# Reading an Antibody Interface on a STAS Domain, One Change at a Time

The target is a STAS domain-containing protein from the bacterium Kitasatospora. STAS domains are small folds best known from bacterial regulators of sigma factors and from sulfate transporters.

Target sequence: MSTAHVTYGQRHGWTTVHLNGDLDTRAVSAVRERLLHLIWDGCRHLVVDLERLESCDPSGFAVLAAARRHMAARDGDLRLVLPPHRSAVRQGLTALGITKVFQVYESTAAAVVSHPHPSPTSRIAYQRGAAESTTPGAIPTQRR

The binder is an antibody Fv, a heavy-chain variable domain (H:) paired with a light-chain variable domain (L:). Residues are numbered sequentially along each chain as shown.

Starting design: VH: EVQLQQSGPELVKPGASVKMSCKASGYTFTSYSMHWVKQKPGQGLEWIGYIIIRDGDTKYNEKFKGKATLTSDKSSSTAYMELSSLTSEDSAVYYCARGYPFEYWGQGTLVTVSA VL: DIVMTQSPATLSVTPGDRVSLSCRASQSVSTSVHWYRQKSHESPRLLIKYANELESGIPSRFSGSGSGSDFTLSINSVEPEDVGVYYCQNSLGEQITFGSGTKLEIK

Predicted starting complex, target first:
Amino acid sequence: MSTAHVTYGQRHGWTTVHLNGDLDTRAVSAVRERLLHLIWDGCRHLVVDLERLESCDPSGFAVLAAARRHMAARDGDLRLVLPPHRSAVRQGLTALGITKVFQVYESTAAAVVSHPHPSPTSRIAYQRGAAESTTPGAIPTQRR
Amino acid sequence: EVQLQQSGPELVKPGASVKMSCKASGYTFTSYSMHWVKQKPGQGLEWIGYIIIRDGDTKYNEKFKGKATLTSDKSSSTAYMELSSLTSEDSAVYYCARGYPFEYWGQGTLVTVSA
Amino acid sequence: DIVMTQSPATLSVTPGDRVSLSCRASQSVSTSVHWYRQKSHESPRLLIKYANELESGIPSRFSGSGSGSDFTLSINSVEPEDVGVYYCQNSLGEQITFGSGTKLEIK
């Protein structure tokens, strides 16, 4: 059973969450719980890394979208690391609209240090005068 | 090591208020919520509420709205709980616990409400 | 509110016994259930998180299982130091509730 499992990290003040395996109807509840618990525990800078995600159906996408909404409600910044270029799972996520919904990156290293990525449709604004954009911000404090 | 050091026992009269503290050390205080739990003598655990240290947001168990007030002081890494309008039903040990799951607990503060 | 019902209320055992403690939620809580042990005169201690993840530093004789509404904490060979009250805890969403506890004692 290759259900998605979660590993955690800290980098440059960001909480990093790595999803590995299959994010489908059997795994979505556990993943949702862990993401929501981080957010309600006070996480405001979150990277969700999908580099090793093996599959994701629409229920898995819905879990990720819900996490983004919860982060947005608390003025948080959620950044997503896409699966490898040309992977089947990346193609499926792109078809579901992942690059139109999230700030997306090719690696966790890029996500925690980058200037604002031009692709997100997120409505979270972190800087005075910025119009409906997200700005990369790093919290230097590590967790765990 | 992570430590949560709570203030000492309180003996108080009905109708009064009491404010207890939970001083955190060994971790980044603002990266976690702080939860409070009540335990009456010989009884189980009852969740009171939490405070998200980073932004000060609170959530209370409905039973404790109006009874408990949660605050914090980031500069001293200390969380506080104030209990108001005390009655004998408030006599209990009160724990702080770092959220979550509650891996770290304070040692408890005993509150005794007696005429 | 989600009610967490624990059974039995008290469990008397002989060292070396295999025991199972039950926790039932009044509605589905997925895997948002954690288990604590409280020894006499001590604060609770986390044993199992998210239904089946053993907390660091907890002996491997402890394990957890369950999903949805039915959860079990198992001790495969009880030791005298395992005496105490065991609580399950729901943490689904922002609501947190505890079960009433199971007291484990040695015959």

Everything said here about structure or binding comes from computer prediction; nothing has been measured.

In the starting model, the two chains share a largely helical surface. The light chain covers target Glu33, Arg34 and His37. L:Ser32 hydrogen-bonds to Glu33, L:Glu53 forms a salt bridge with Arg34, L:Tyr50 lies against Arg34 and His37, and the backbone of L:Ser91 bonds to His37. L:Glu94 reaches Trp40.

The heavy chain takes the neighboring stretch. H:Tyr32 and H:Ser33 meet target Asp41, H:Ile52 rests on Trp40, and H:Tyr100 covers His37. H:Arg54 contacts Gly42 and Arg44, while H:Asp55 and H:Asp57 form salt bridges with Arg44 and Arg74. Each candidate below alters the best design so far.

## 1. H:Thr28 and L:Tyr50

What happens with valine in place of H:Thr28 and aspartate in place of L:Tyr50? H:Thr28, in the first heavy-chain loop, has no steady target contact. L:Tyr50, in the second light-chain loop, lies against target Arg34 and His37 and hydrogen-bonds to His37.

This candidate is predicted to bind worse, so the starting design stays in place. The model settles on no reliable placement for it, so its new contacts cannot be read. Aspartate has no aromatic ring to cover His37, which may matter, but the two changes came together and their effects cannot be separated.

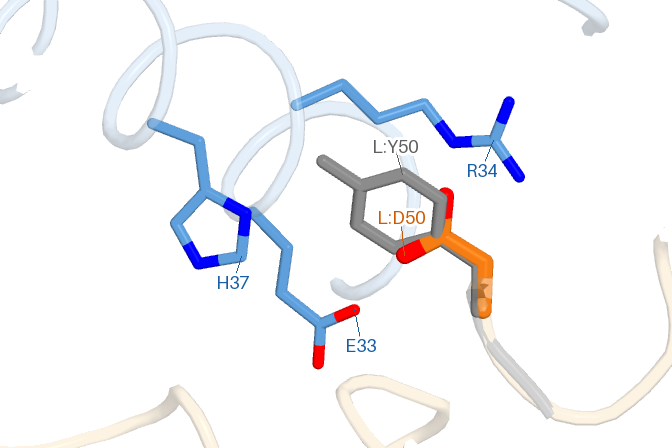
Aspartate in place of L:Tyr50, laid onto the earlier design's pose, with target Glu33, Arg34 and His37; the old side chain is gray, the new one orange and the target's residues blue. Here and below, any dashes link polar atoms that lie close in one sampled model; only those that persist from model to model count as bonds in the text.

## 2. H:Tyr100

Can a small side chain do the work of a large ring in the third heavy-chain loop? The change is threonine in place of H:Tyr100, whose side chain rests against target His37.

The modelled interaction gets weaker, and the starting design remains the best design so far. Again the prediction gives no dependable pose. A plausible reason is that threonine is smaller and not aromatic, so it offers His37 much less surface.

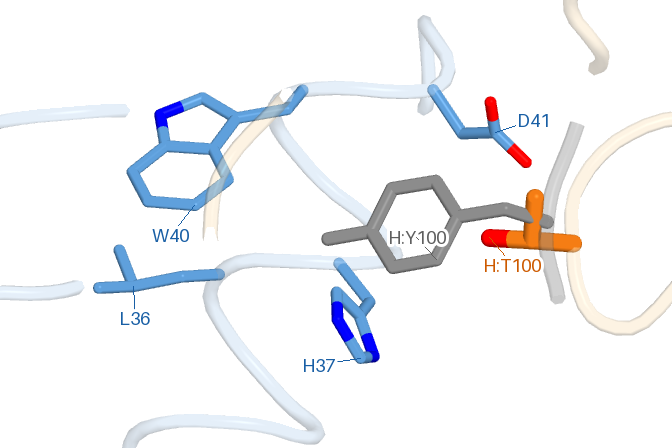
Threonine in place of H:Tyr100, with target Leu36, His37, Trp40 and Asp41.

## 3. L:Glu53

How much does a charge matter if the side chain keeps nearly the same size? The change is glutamine in place of L:Glu53, in the second light-chain loop, where glutamate forms a salt bridge with target Arg34.

Predicted affinity decreases, and the change is not kept. No trustworthy arrangement emerges for the variant. Glutamine is neutral and cannot form a salt bridge with Arg34, which is the likeliest explanation.

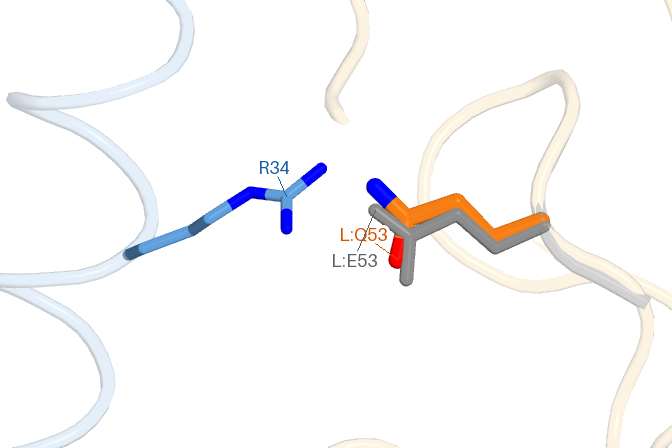
Glutamine in place of L:Glu53, laid onto the earlier design's pose, with target Arg34.

## 4. H:Ser33

Would a longer, nonpolar side chain suit the place where the first heavy-chain loop meets an acid? The change is methionine in place of H:Ser33. The serine hydrogen-bonds to target Asp41 through both its side chain and its backbone.

The modelled interface deteriorates, so serine stays. The candidate's pose is too uncertain to show which bonds survive. Methionine lacks serine's hydroxyl group and puts a bulkier, nonpolar chain near a charged residue, which probably counts against it.

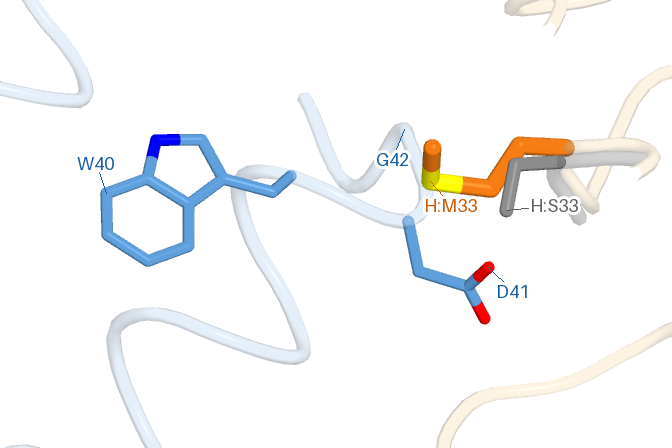
Methionine in place of H:Ser33, laid onto the earlier design's pose, with target Trp40, Asp41 and Gly42.

## 5. H:Arg54

Does the second heavy-chain loop need a long side chain at its tip? The change is serine in place of H:Arg54. The arginine side chain hydrogen-bonds to the backbone of target Gly42 and lies along Arg44.

This candidate is predicted to bind worse, and arginine is retained. Once more there is no clear pose from which to read new contacts. Serine is much shorter, so it may simply fail to reach what arginine reaches.

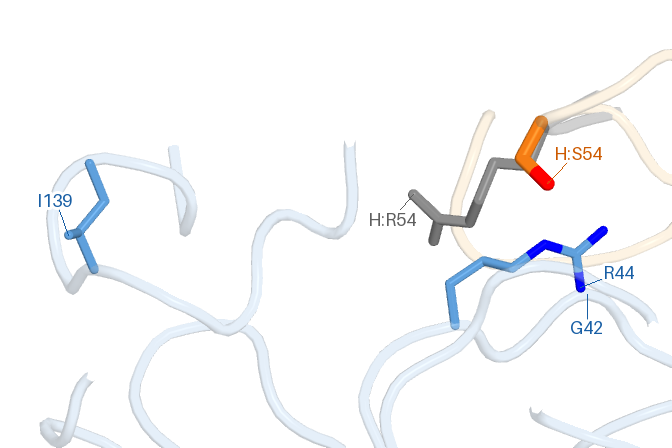
Serine in place of H:Arg54, with target Gly42, Arg44 and Ile139.

## 6. L:Leu92

What if a light-chain residue at the edge of the contact becomes a large aromatic one? The change is tyrosine in place of L:Leu92, in the third light-chain loop. The leucine only grazes target Glu33.

Predicted affinity increases, and this candidate becomes the best design so far. L:Tyr92 now rests against Glu33, perhaps because its larger side chain offers more surface. The whole pose also shifts: H:Ile52 gains contact with target Gly42 and L:Ser30 a hydrogen bond to Ser29, while H:Tyr32 loses its packing on Asp41 and L:Glu94 its hydrogen bond to Trp40. The benefit may therefore not come from the tyrosine contact alone.

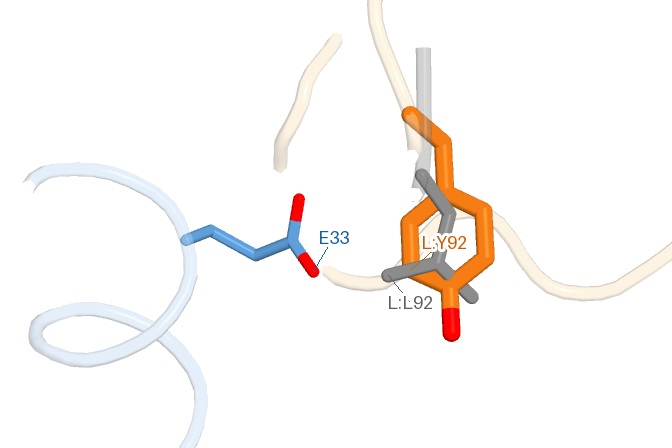
Tyrosine in place of L:Leu92, with target Glu33.

## 7. L:Glu94

Is a charged or a greasy side chain better beside a tryptophan? The change is leucine in place of L:Glu94, in the third light-chain loop. In the current pose the glutamate lies against target Trp40 and forms a salt bridge with Arg74.

The modelled interaction gets stronger, and leucine is carried forward. L:Leu94 gives up the salt bridge but sits against both Leu36 and Trp40. A nonpolar side chain is a natural match for these neighbors, which likely outweighs the lost charge pairing. Nearby, the backbone of L:Gly93 gains a hydrogen bond to Glu33, while H:Ile52 loses its contact with Gly42.

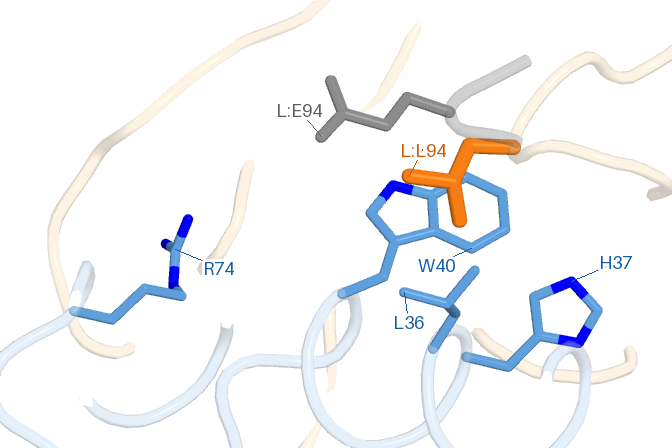
Leucine in place of L:Glu94, with target Leu36, His37, Trp40 and Arg74.

## 8. L:Ser30

Does a small polar residue at the edge of the light chain earn its place? The change is glycine in place of L:Ser30, in the first light-chain loop, where serine hydrogen-bonds to target Ser29.

The modelled interface deteriorates, and serine stays. Glycine has no side chain to form a hydrogen bond and makes only slight contact with Ser29, a likely part of the loss. A backbone-to-backbone hydrogen bond between H:Ser33 and Asp41 also disappears, for which the local contacts offer no explanation.

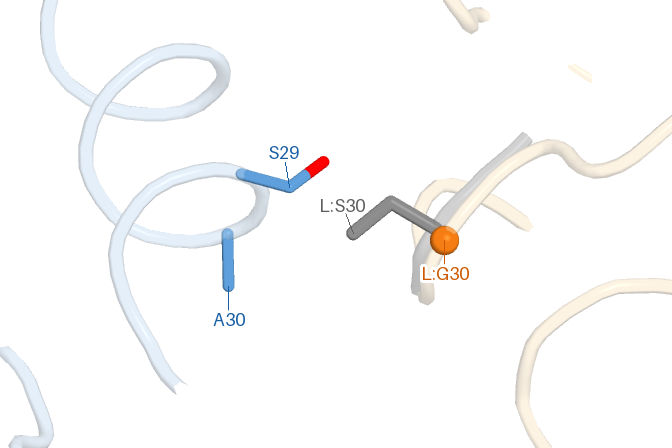
Glycine in place of L:Ser30, with target Ser29 and Ala30.

## 9. H:Tyr32

What suits the spot beside target Asp41 once the pose has moved? The change is asparagine in place of H:Tyr32, in the first heavy-chain loop. The tyrosine now has only marginal contact with Asp41.

This candidate is predicted to bind better and becomes the best design so far. H:Asn32 hydrogen-bonds to Asp41 and rests against it; a compact, polar, uncharged side chain plausibly suits an acid here. The pose shifts as well, and L:Tyr92 gains a hydrogen bond to target Arg32, so the improvement may have more than one source.

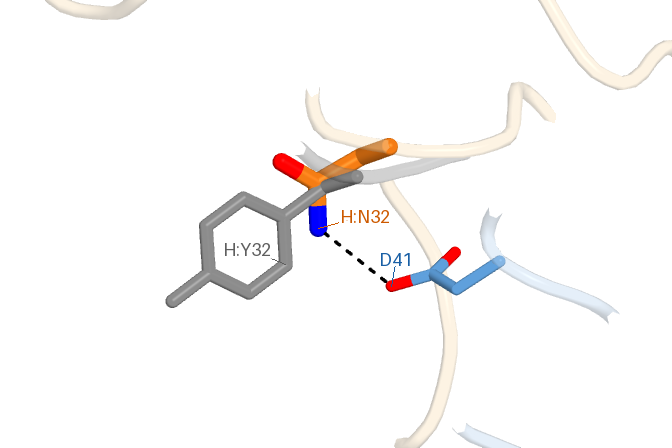
Asparagine in place of H:Tyr32, with target Asp41.

## 10. L:Ser32

Could a larger polar side chain replace a small one facing target Glu33? The change is histidine in place of L:Ser32, in the first light-chain loop. The serine hydrogen-bonds to Glu33.

Predicted affinity decreases sharply, and the change is dropped. The model finds no reliable pose, so the fate of the Glu33 contact is unknown. Histidine is considerably bulkier than serine, and crowding is one possible cause.

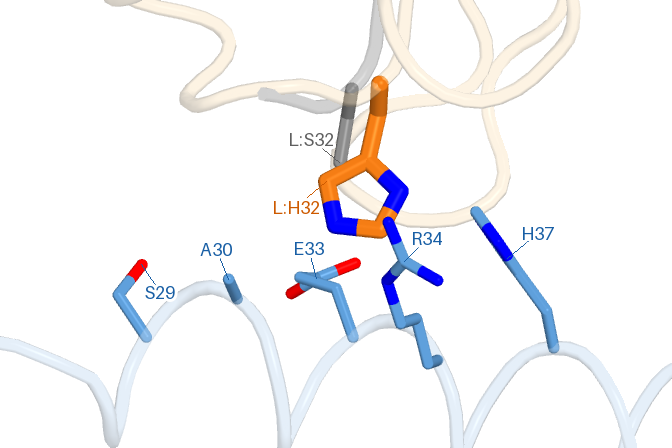
Histidine in place of L:Ser32, with target Ser29, Ala30, Glu33, Arg34 and His37.

## 11. H:Tyr50 and H:Tyr100

Do two heavy-chain tyrosines need their hydroxyl groups? The changes are phenylalanine in place of H:Tyr50 and phenylalanine in place of H:Tyr100. H:Tyr50 rests against target Trp40 and hydrogen-bonds to it; H:Tyr100 covers His37.

The modelled interface improves, and both changes are carried forward. H:Phe50 keeps its packing on Trp40 without the hydrogen bond. H:Phe100 still covers His37, and its backbone now hydrogen-bonds to Asp41. The result suggests that the rings matter more than the hydroxyls, but the pose shifts and the pair was tested together, so neither change can claim the gain.

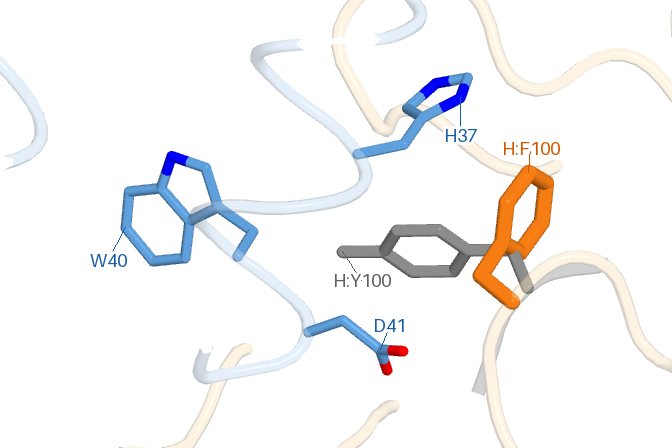
Phenylalanine in place of H:Tyr100, with target His37, Trp40 and Asp41.

## 12. L:Gly93

Can an aromatic side chain add contact where there was none? The change is phenylalanine in place of L:Gly93, in the third light-chain loop. The glycine's backbone hydrogen-bonds to target Glu33.

Predicted affinity is essentially unchanged, so glycine stays. L:Phe93 keeps the backbone bond and adds packing against Arg32. That extra contact appears to bring no net benefit, and the contacts do not show why.

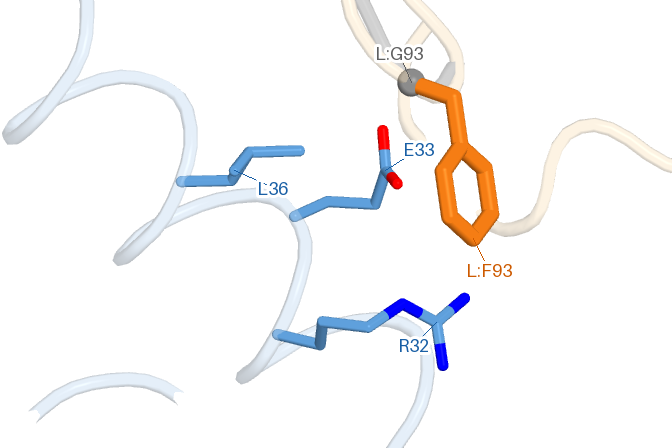
Phenylalanine in place of L:Gly93, with target Arg32, Glu33 and Leu36.

## 13. L:Ser30 again

If glycine is too little at this position, what about a bulky nonpolar residue? The change is leucine in place of L:Ser30, whose side chain now hydrogen-bonds to the backbone of target Ala30.

This candidate is predicted to bind far worse, and serine is kept. L:Leu30 rests against Ser29 but loses the bond to Ala30. Like glycine, leucine has no side-chain group for hydrogen bonding, which probably explains part of the drop.

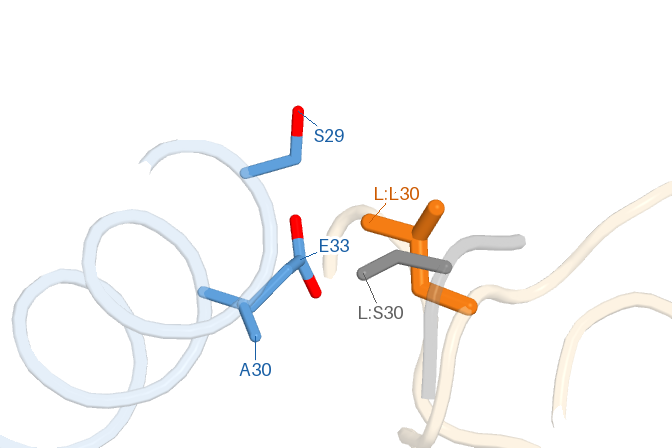
Leucine in place of L:Ser30, with target Ser29, Ala30 and Glu33.

## 14. H:Ser31

Can a long positive side chain find a partner from the first heavy-chain loop? The change is arginine in place of H:Ser31, which makes only faint contact with target Asp41.

The modelled interaction stays about as strong as before, and the change is not adopted. H:Arg31 skims Gln10, Thr15 and Asp41 without a firm hold on any of them, which fits the flat result. The pose shifts, and L:Leu94 gains contact with Leu36, again without clear benefit.

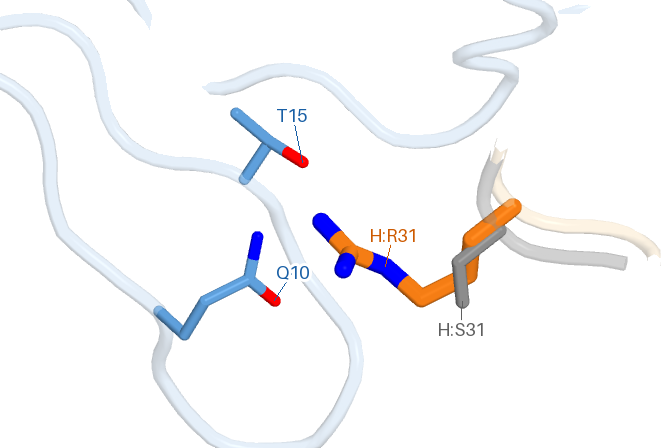
Arginine in place of H:Ser31, with target Gln10 and Thr15.

## 15. L:Ser91 and L:Gly93

Does the larger residue at L:93 do better with a changed neighbor? The changes are asparagine in place of L:Ser91 and phenylalanine in place of L:Gly93. The backbones of these residues hydrogen-bond to target His37 and Glu33, respectively.

Predicted affinity holds level, so neither change is kept. Both backbone bonds remain, L:Asn91 adds packing on His37, and L:Phe93 adds packing on Arg32. H:Phe100 also touches Trp40 and Asp41, and L:Leu94 touches Leu36. Why these additions bring no gain is not evident from the contacts.

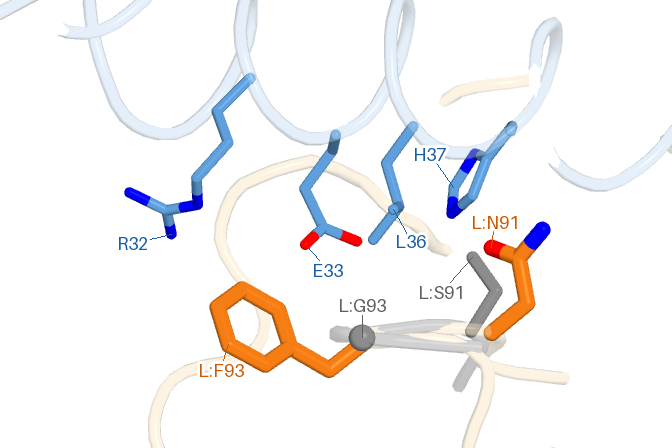
Asparagine in place of L:Ser91 and phenylalanine in place of L:Gly93, with target Arg32, Glu33, Leu36 and His37.

## 16. L:Leu94

Would a ring serve better than leucine beside target Trp40? The change is histidine in place of L:Leu94, which rests against His37 and Trp40.

The modelled interaction becomes much weaker, and leucine stays. L:His94 keeps Trp40 but loses His37; its greater polarity may suit this patch poorly. The pose also shifts. H:His35 gains a hydrogen bond to Asp41 and H:Ile52 touches Gly42, but H:Asn32 loses its hydrogen bond to Asp41 and H:Ser33 loses its backbone bonds there.

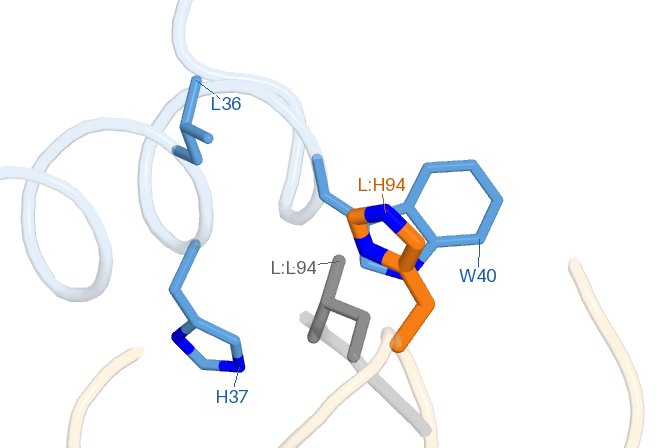
Histidine in place of L:Leu94, with target Leu36, His37 and Trp40.

## The overall best design

The overall best is the candidate from section 11. It carries L:Tyr92, L:Leu94, H:Asn32, H:Phe50 and H:Phe100, and is predicted to bind far better than the starting design.

Final design: VH: EVQLQQSGPELVKPGASVKMSCKASGYTFTSNSMHWVKQKPGQGLEWIGFIIIRDGDTKYNEKFKGKATLTSDKSSSTAYMELSSLTSEDSAVYYCARGFPFEYWGQGTLVTVSA VL: DIVMTQSPATLSVTPGDRVSLSCRASQSVSTSVHWYRQKSHESPRLLIKYANELESGIPSRFSGSGSGSDFTLSINSVEPEDVGVYYCQNSYGLQITFGSGTKLEIK

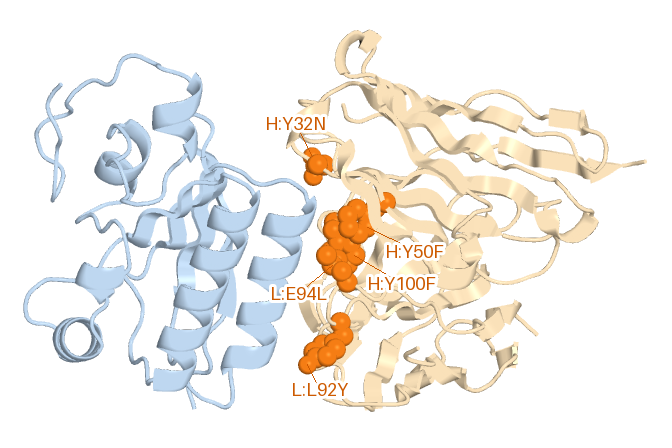
The whole final complex, with the target pale blue, the binder pale orange, and the side chains that differ from the start shown as orange spheres.

## What this target wants from a binder

Around target His37 and Trp40, the predictions favor nonpolar and aromatic side chains. Leucine at L:94 does better than glutamate or histidine. At H:100 a ring seems preferable to threonine, and phenylalanine is at least tolerated there and at H:50, though those two were tested only together. L:Tyr50 covers Arg34 and His37, but its importance is less certain because its only test included a second change.

Around target Asp41, small polar residues look best: asparagine at H:32 and serine at H:33. On the light-chain side, L:Ser30 and L:Ser32 should stay small and able to hydrogen-bond, and L:Tyr92 gives useful cover over Glu33.

Charge matters at particular points. L:Glu53 should keep its negative charge opposite Arg34, and H:Arg54 its reach to Gly42, even with target Arg44 close by. In the final model H:Asp55 and H:Asp57 both pair with Arg74; neither was varied, so their value remains untested.

The predictions advise against removing these polar or charged partners, and against bulk at L:30 or L:32. They also caution against expecting more contact to mean better binding: larger residues at H:31 and L:93 touch more of the target with no predicted gain.